# Substitutions in a minibinder against a STAS domain-containing protein

The target is a STAS domain-containing protein from Archangiaceae.

Target sequence: MLSKSFANGTRTWTAPGGELRFWRPAPYVLVLRFRGSLFDIEFARIAVMAINEVVFSCPDKVDIFHDWEAMELYTSDARAELTELGLRLVTRLNSLSVLTGSNLVEMGVTMAGIKLGGIRMFNTRADFEQAVRYAVESRGGTYMPLPPE

Starting binder: RFRRFLRRLRGRGPRFVRLFFRYLRRFRDIVENDEEDPTFEEDIIDDFEERGFSEEELDDFAALFDEFVDDHSLEELDEYD

A model of the two together, with the target as the first chain:
């Protein structure tokens, strides 16, 4: 089932394989959270859309945060799609961060990081959320807590 | 360091070790030649399933792979012959 909704300034896209939720805790910060086991090309294309929106609307470099804690695997074309976007936007990104809960997903992120010149990897939600807060506050924003699940 | 890692790795058995270095060398080729390898992860999963390795062993493989890439030089692969 595909749907789009707003709750506390968030946008949610839902499909049979899971849910992608994204929000902007600051004009220069985007957080995307995937809830599902397999991140496929359909979810990757929605993530690309969300990243392009923040890059288009923000004249400064942006911070991108992927919450992939629930992700167990991704398809090769989904990895390729996000890696290609990162390469095209390398001068527009201040940082790219990923929260993982799966060693297999982490292996793929490490591989992508080699091509992209670095990805910040997090294994705990607490450290990940502190990084989001720092990204907002270090550039003068006021941190608002992440939306509830 | 590298020798201690090798002792830990060898404890997983020769079939596991053979796959480990096969994919590390494949990863090195990707990095050094700036190649695209769109089936890398899927091929690991398929090889593990074909040989009857468990999901737990695949997770262990991925963790050891990440440790190697983070902590060791890909040039050290030449010393394993």
């Amino acid at each position: 089932m595909l749907s789009k909704s707003f709750a506390n300034g968030t946008r949610t896209w839902t499909a049979p394989g899971g849910e992608l939720r994204f929000w902007r805790p600051a004009p220069y910060v985007l957080v995307l959270r995937f809830r599902g086991s397999l991140f496929d090309i359909e979810f990757a294309r929605i993530a690309v859309m969300a990243i392009n929106e923040v890059v288009f609307s923000c004249p400064d470099k942006v911070d991108i945060f992927h919450d992939w804690e629930a992700m167990e695997l991704y398809t090769s074309d989904a990895r390729a799609e996000l890696t290609e976007l990162g390469l095209r936007l390398v001068t527009r990104l201040n940082s790219l961060s990923v929260l993982t809960g799966s060693n297999l997903v982490e292996m793929g992120v490490t591989m992508a990081g080699i091509k992209l010149g670095g990805i910040r990897m997090f294994n705990t939600r607490a450290d990940f959320e502190q990084a989001v807060r720092y990204a907002v506050e270090s550039r003068g924003g006021t941190y608002m807590p992440l939306p509830p699940e | 360091r590298f020798r201690r890692f090798l002792r830990r790795l060898r404890g997983r058995g020769p079939r596991f070790v053979r796959l480990f270095f096969r994919y590390l060398r494949r990863f090195r080729d990707i990095v050094e030649n700036d190649e695209e390898d769109p089936t890398f992860e899927e091929d690991i999963i398929d090889d593990f399933e074909e040989r009857g390795f468990s999901e737990e062993e695949l997770d262990d493989f991925a963790a050891l792979f990440d440790e190697f890439v983070d902590d060791h030089s890909l040039e050290e692969l030449d010393e394993y012959d």

Every structure and binding change described here is a computational prediction, not a laboratory measurement.

## Glu41Pro

Glu41Pro in the binder is expected to lower affinity for the target. Glu41, in helix 3, hydrogen-bonds to the target's Tyr74, forms a salt bridge with Arg79 and rests against Met111. With proline, the model cannot place the binder reliably. Proline can form neither polar interaction and may also distort the helix. The starting sequence remains the working design.

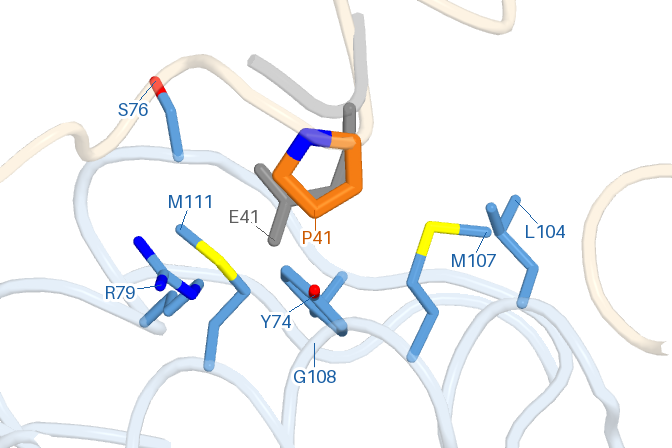
Glu41Pro, with the old side chain in gray, the new one in orange, and target residues including Tyr74, Arg79 and Met111 in blue. Here and below, any dashes link polar atoms that lie close in one sampled model; the text counts only contacts that most of the models share.

## Asp66Asn

Our model suggests that Asp66Asn greatly enhances recognition of the target. Asp66, in helix 4, hydrogen-bonds to the backbone of target Met107 but holds its negative charge close to that of Glu106. Asparagine still lies against Glu106 and bonds to the backbone of target Asn103 instead.

The likely benefit is relief from charge repulsion with little change in shape, although contacts also shift elsewhere: binder Phe27 now meets target Thr110 and Ile114. This mutant becomes the working design.

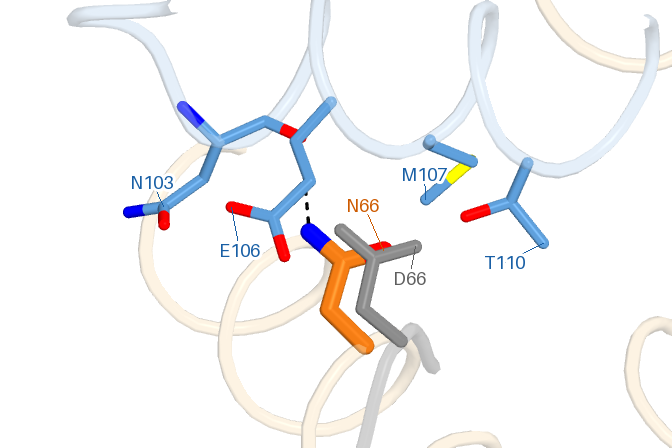
Asp66Asn beside target Asn103, Glu106, Met107 and Thr110.

## Glu42Asn and Ala63Met

In the prediction, Glu42Asn and Ala63Met together leave the binder about as sticky toward the target as before. In helix 3, Asn42 preserves a hydrogen bond to target Ser76, while its backbone partner switches from Ser76 to Tyr74. In helix 4, Met63 only grazes target Asn103, which alanine sat against, so the longer side chain seems to add little. Neither substitution is kept.

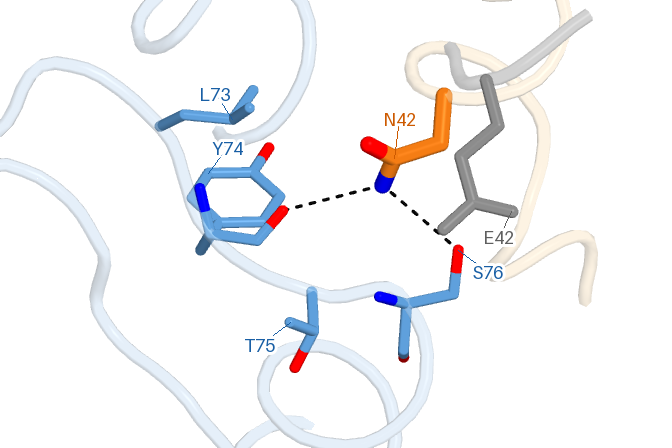
Glu42Asn beside target Leu73, Tyr74, Thr75 and Ser76.

## Ala62Lys

The Ala62Lys mutant is predicted to engage the target far less strongly than the working design does. Ala62, in helix 4, fits against target Asn103. Lysine also reaches Leu104 and Met107, while binder Ile44 loses its contact with Met107. A long, charged side chain probably crowds this largely hydrophobic patch. Alanine stays.

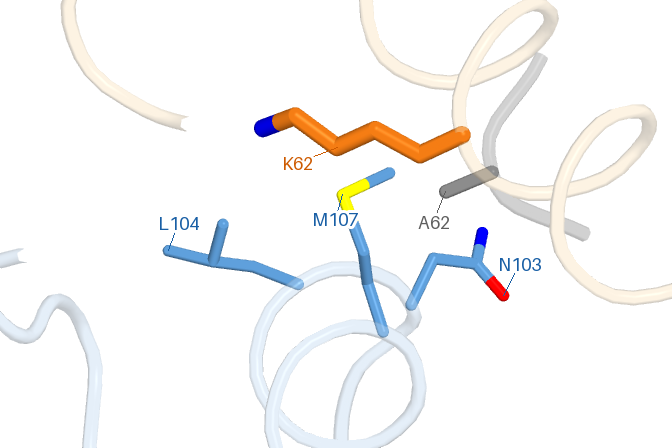
Ala62Lys beside target Asn103, Leu104 and Met107.

## Glu41Ala and Asp59Arg

Glu41Ala with Asp59Arg is expected to lower affinity sharply. Alanine removes the carboxylate that holds target Tyr74 and Arg79, and arginine replaces a helix 4 aspartate that hydrogen-bonds to target Asn103. No dependable complex emerges, so the new contacts are unknown, and the loss cannot be assigned to either substitution alone. Both are dropped.

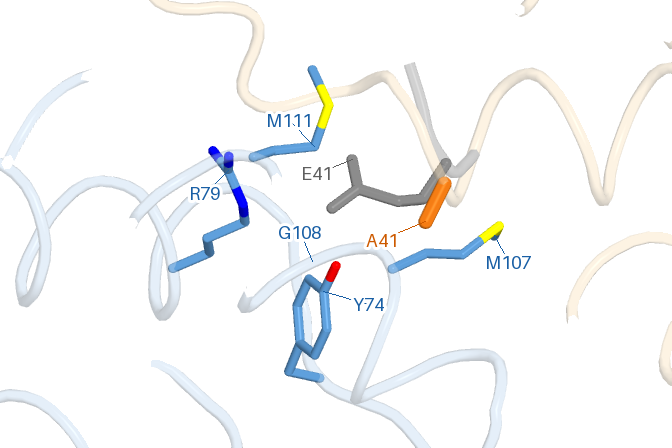
Glu41Ala near target Tyr74, Arg79, Met107 and Met111.

## Phe61Leu

Our model suggests that Phe61Leu has little effect on recognition. Phe61, in helix 4, only brushes target Met107, and leucine makes no consistent contact. Despite some rearrangement elsewhere, the ring appears to contribute little to the interface. The working design retains phenylalanine.

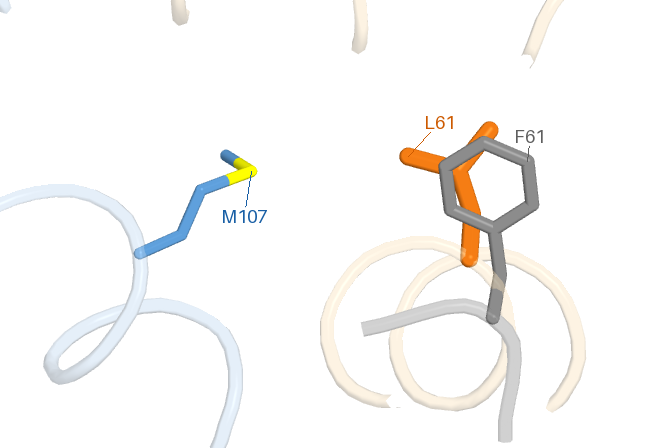
Phe61Leu near target Met107.

## Glu41Asp

As modelled, Glu41Asp renders the binder less sticky toward the target. Aspartate keeps glutamate's links to target Tyr74 and Arg79 and adds hydrogen bonds to Ser76, while binder Asp37 loses a backbone hydrogen bond to Arg79. The shorter side chain may pull the neighbouring loop out of position, but the contacts do not clearly explain the decline. The mutant is set aside.

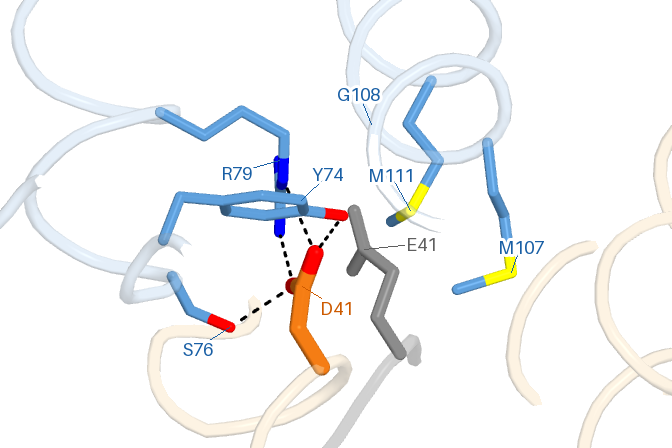
Glu41Asp near target Tyr74, Ser76 and Arg79.

## Glu41Val

The Glu41Val mutant is predicted to engage the target more strongly than the working design does. Valine gives up the polar links to target Tyr74 and Arg79 and settles against Met107. Elsewhere, binder Ile30 gains contact with target Met111, and binder Leu58 with target Leu104.

A compact, branched hydrophobic group seems to suit this spot better than an acid, perhaps because it costs less to bury. Alanine may be too small to do the same job, and proline too disruptive to the helix. Val41 joins Asn66 in the working design.

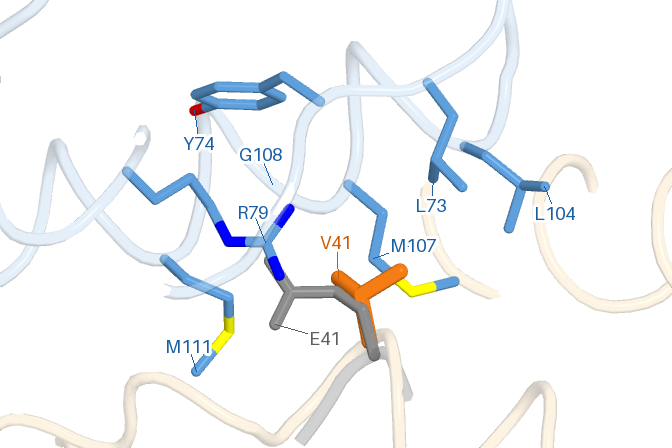
Glu41Val near target Tyr74, Arg79, Leu104, Met107 and Met111.

## Asn66Ile

Asn66Ile in the binder is expected to lower affinity substantially. Isoleucine touches target Asn103, Glu106 and Met107, but its side chain cannot reproduce asparagine's hydrogen bond to the Asn103 backbone. Avoiding a negative charge is apparently not enough: this position also seems to need a small polar group. Asn66 stays.

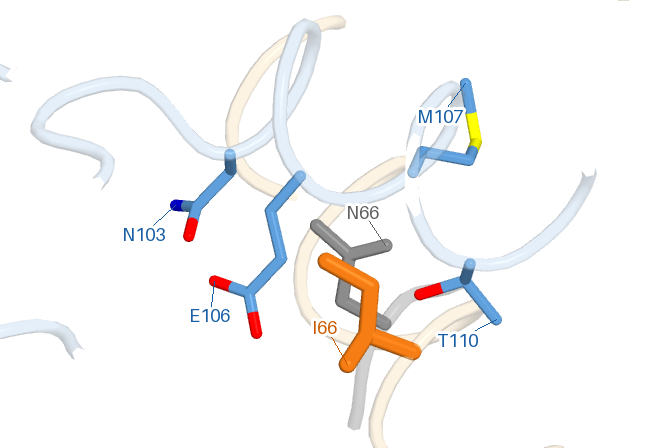
Asn66Ile beside target Asn103, Glu106, Met107 and Thr110.

## Glu42Ser and Asn66Tyr

Our model suggests that Glu42Ser with Asn66Tyr severely hinders recognition. In the working design, Glu42 bonds to the backbone of target Ser76 and now forms a salt bridge with Arg79. Serine lacks that charge, and tyrosine puts a large ring where the small amide of Asn66 fitted. Either could be costly, but the modelled complex is too uncertain to show how. Neither is carried forward.

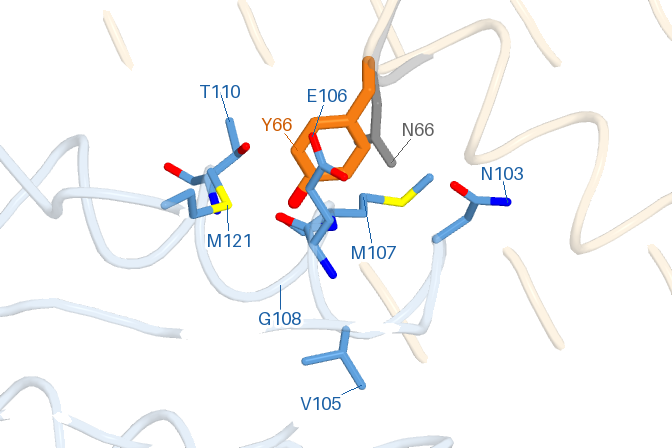
Asn66Tyr, with the mutant laid onto the earlier design's pose, near target Asn103, Glu106, Met107 and Thr110.

## Ala62Met and Phe65Ile

Ala62Met and Phe65Ile together are computed to make the binder much less sticky. Both sit in helix 4, where Ala62 nestles against target Asn103 and Leu104, and Phe65 leans on target Met107. The mutant has no convincing bound arrangement. Crowding at position 62 would agree with the lysine result, though losing the aromatic ring may also matter. The working design is unchanged.

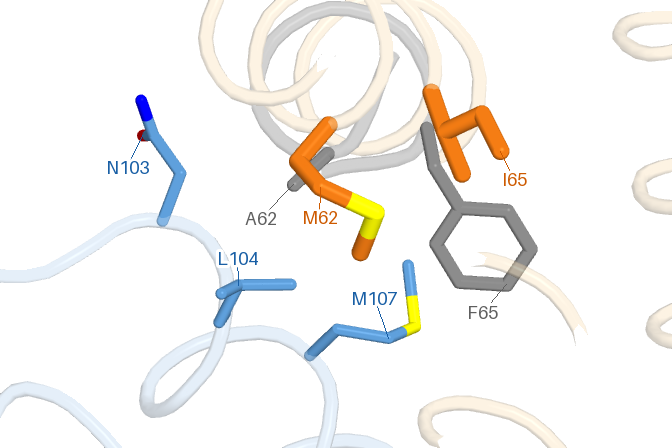
Ala62Met and Phe65Ile near target Asn103, Leu104 and Met107.

## Pro38Gly

The Pro38Gly mutant is predicted to engage the target about as strongly as the working design does. Position 38 lies in the loop before helix 3 and makes a backbone hydrogen bond to target Arg79 with either residue. That bond needs no side chain, which may explain the tolerance. Glycine is not adopted.

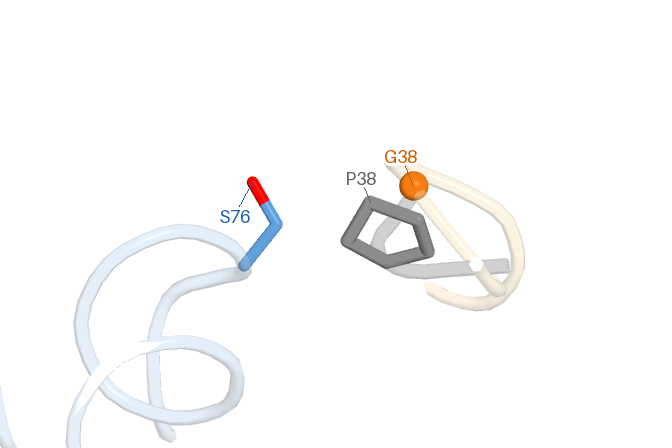
Pro38Gly near target Ser76.

## Glu32Asp

Glu32Asp in the binder is expected to leave affinity essentially intact. Neither residue at this helix 2 position makes lasting contact with the target, and the charge is preserved, so the interface presumably sees little difference. Glu32 remains.

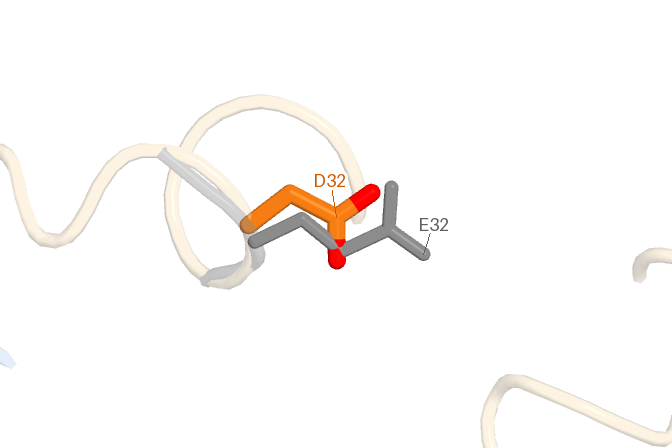
Glu32Asp, with no target residue close enough to be drawn.

## Pro38Tyr and Glu42Asp

Our model suggests that Pro38Tyr with Glu42Asp enhances recognition. Tyr38 keeps the backbone bond to target Arg79, spreads across Ala80, Thr83 and Glu84, and hydrogen-bonds to Glu84. Asp42 preserves glutamate's interactions with target Ser76 and Arg79 and adds further hydrogen bonding to Ser76.

The gain comes even though binder Glu36 now sits near the like-charged target Glu84. Tyrosine's broader footprint is a plausible contributor, but neither substitution is tested alone. Both enter the working design.

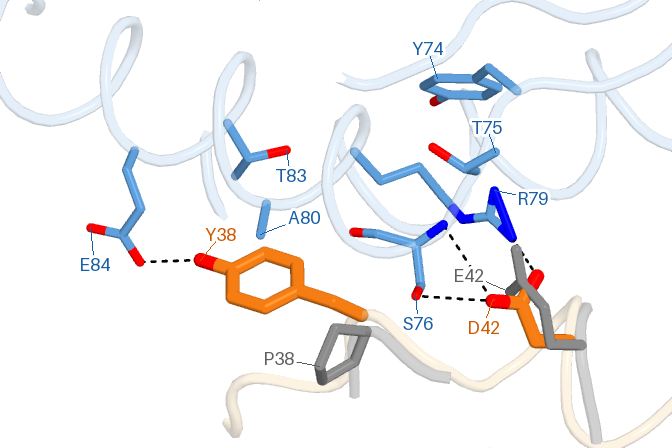
Pro38Tyr and Glu42Asp near target Ser76, Arg79, Ala80, Thr83 and Glu84.

## Tyr38Phe and Phe40Lys

In the prediction, Tyr38Phe and Phe40Lys render the binder far less sticky. Phe38, which has no hydroxyl to offer target Glu84, leaves tyrosine's patch and lies against target Lys115. In helix 3, Phe40 had covered target Met107 and Met111, whereas lysine scarcely reaches Met111. Losing the loop's polar anchor, the hydrophobic cover or both could account for the drop. Tyr38 and Phe40 stay.

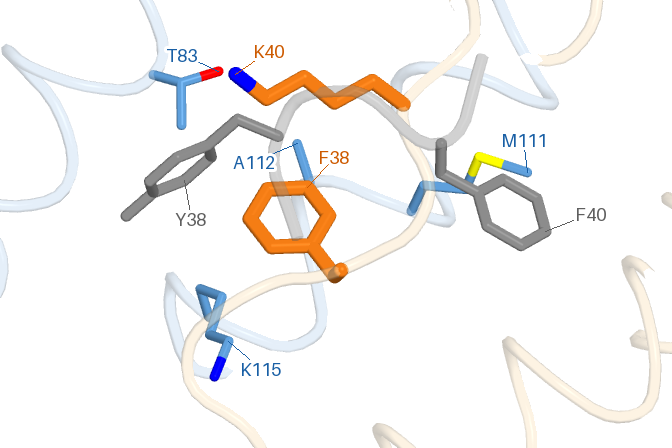
Tyr38Phe and Phe40Lys, with the old binder laid onto the new pose, near target Thr83, Met111, Ala112 and Lys115.

## Ala62Leu

The Ala62Leu mutant is predicted to engage the target much less strongly than the working design does. Leucine adds target Met107 to alanine's contacts with Asn103 and Leu104. Nearby packing reshuffles: binder Ile45 moves from target Leu73 to Leu104, and binder Leu58 loses Leu104. Because uncharged leucine fares poorly just as lysine does, size is the likelier problem. Alanine is retained.

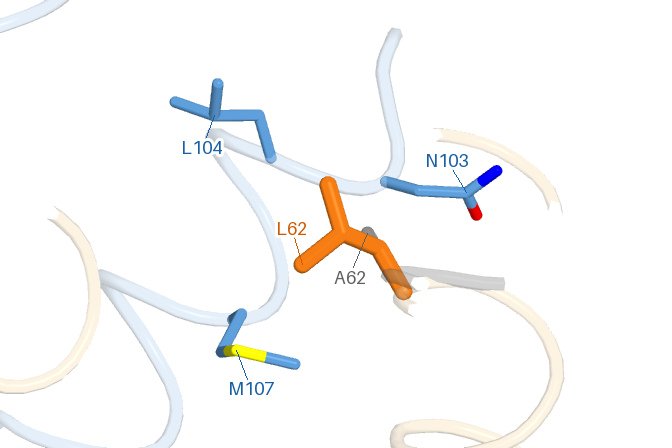
Ala62Leu beside target Asn103, Leu104 and Met107.

## The best design

The best design of the series carries Pro38Tyr, Glu41Val, Glu42Asp and Asp66Asn. It is predicted to bind far better than the starting binder, and its interface is modelled with confidence.

Final sequence: RFRRFLRRLRGRGPRFVRLFFRYLRRFRDIVENDEEDYTFVDDIIDDFEERGFSEEELDDFAALFNEFVDDHSLEELDEYD

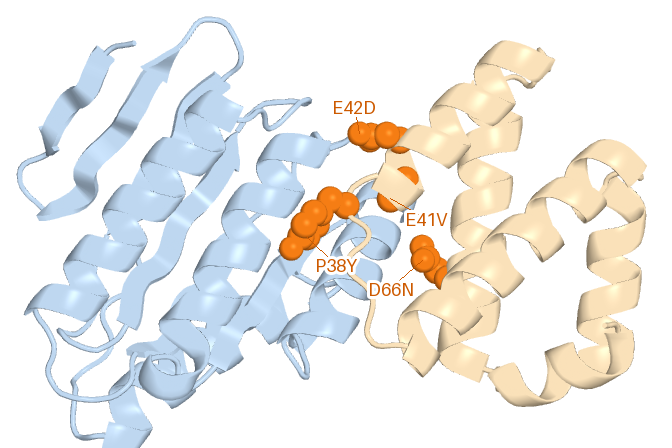
The whole final complex, with the target in pale blue, the binder in pale orange and the side chains that differ from the start as orange spheres.

## What this target wants from a binder

The predictions favor hydrophobic cover over the target's Leu104, Met107, Met111 and Ile114. Binder Phe40, Val41, Ile44 and Phe65 surround Met107, while Phe27, Ile30 and Val31 cover the Met111 and Ile114 end, and Leu58 meets Leu104. Most of these roles rest on modelled contacts alone, but position 41 is compared directly: valine outranks glutamate, which outranks aspartate and proline.

Around that core, the model favors well-placed polar groups. Binder position 66 does best with asparagine, which is neutral beside target Glu106 and bonds to the Asn103 backbone. Binder Tyr38 and Asp42 are favored as a pair, with the tyrosine reaching target Glu84 and the aspartate holding Ser76 and Arg79. Binder Asp34 and Asp59 add links to target Lys115 and Asn103, respectively.

The predictions argue against bulk at binder position 62, where alanine does best, against aspartate or isoleucine at 66, and against giving up Tyr38 and Phe40 together. Touching more of the target does not by itself improve predicted binding: the size and chemistry of each side chain have to suit its site.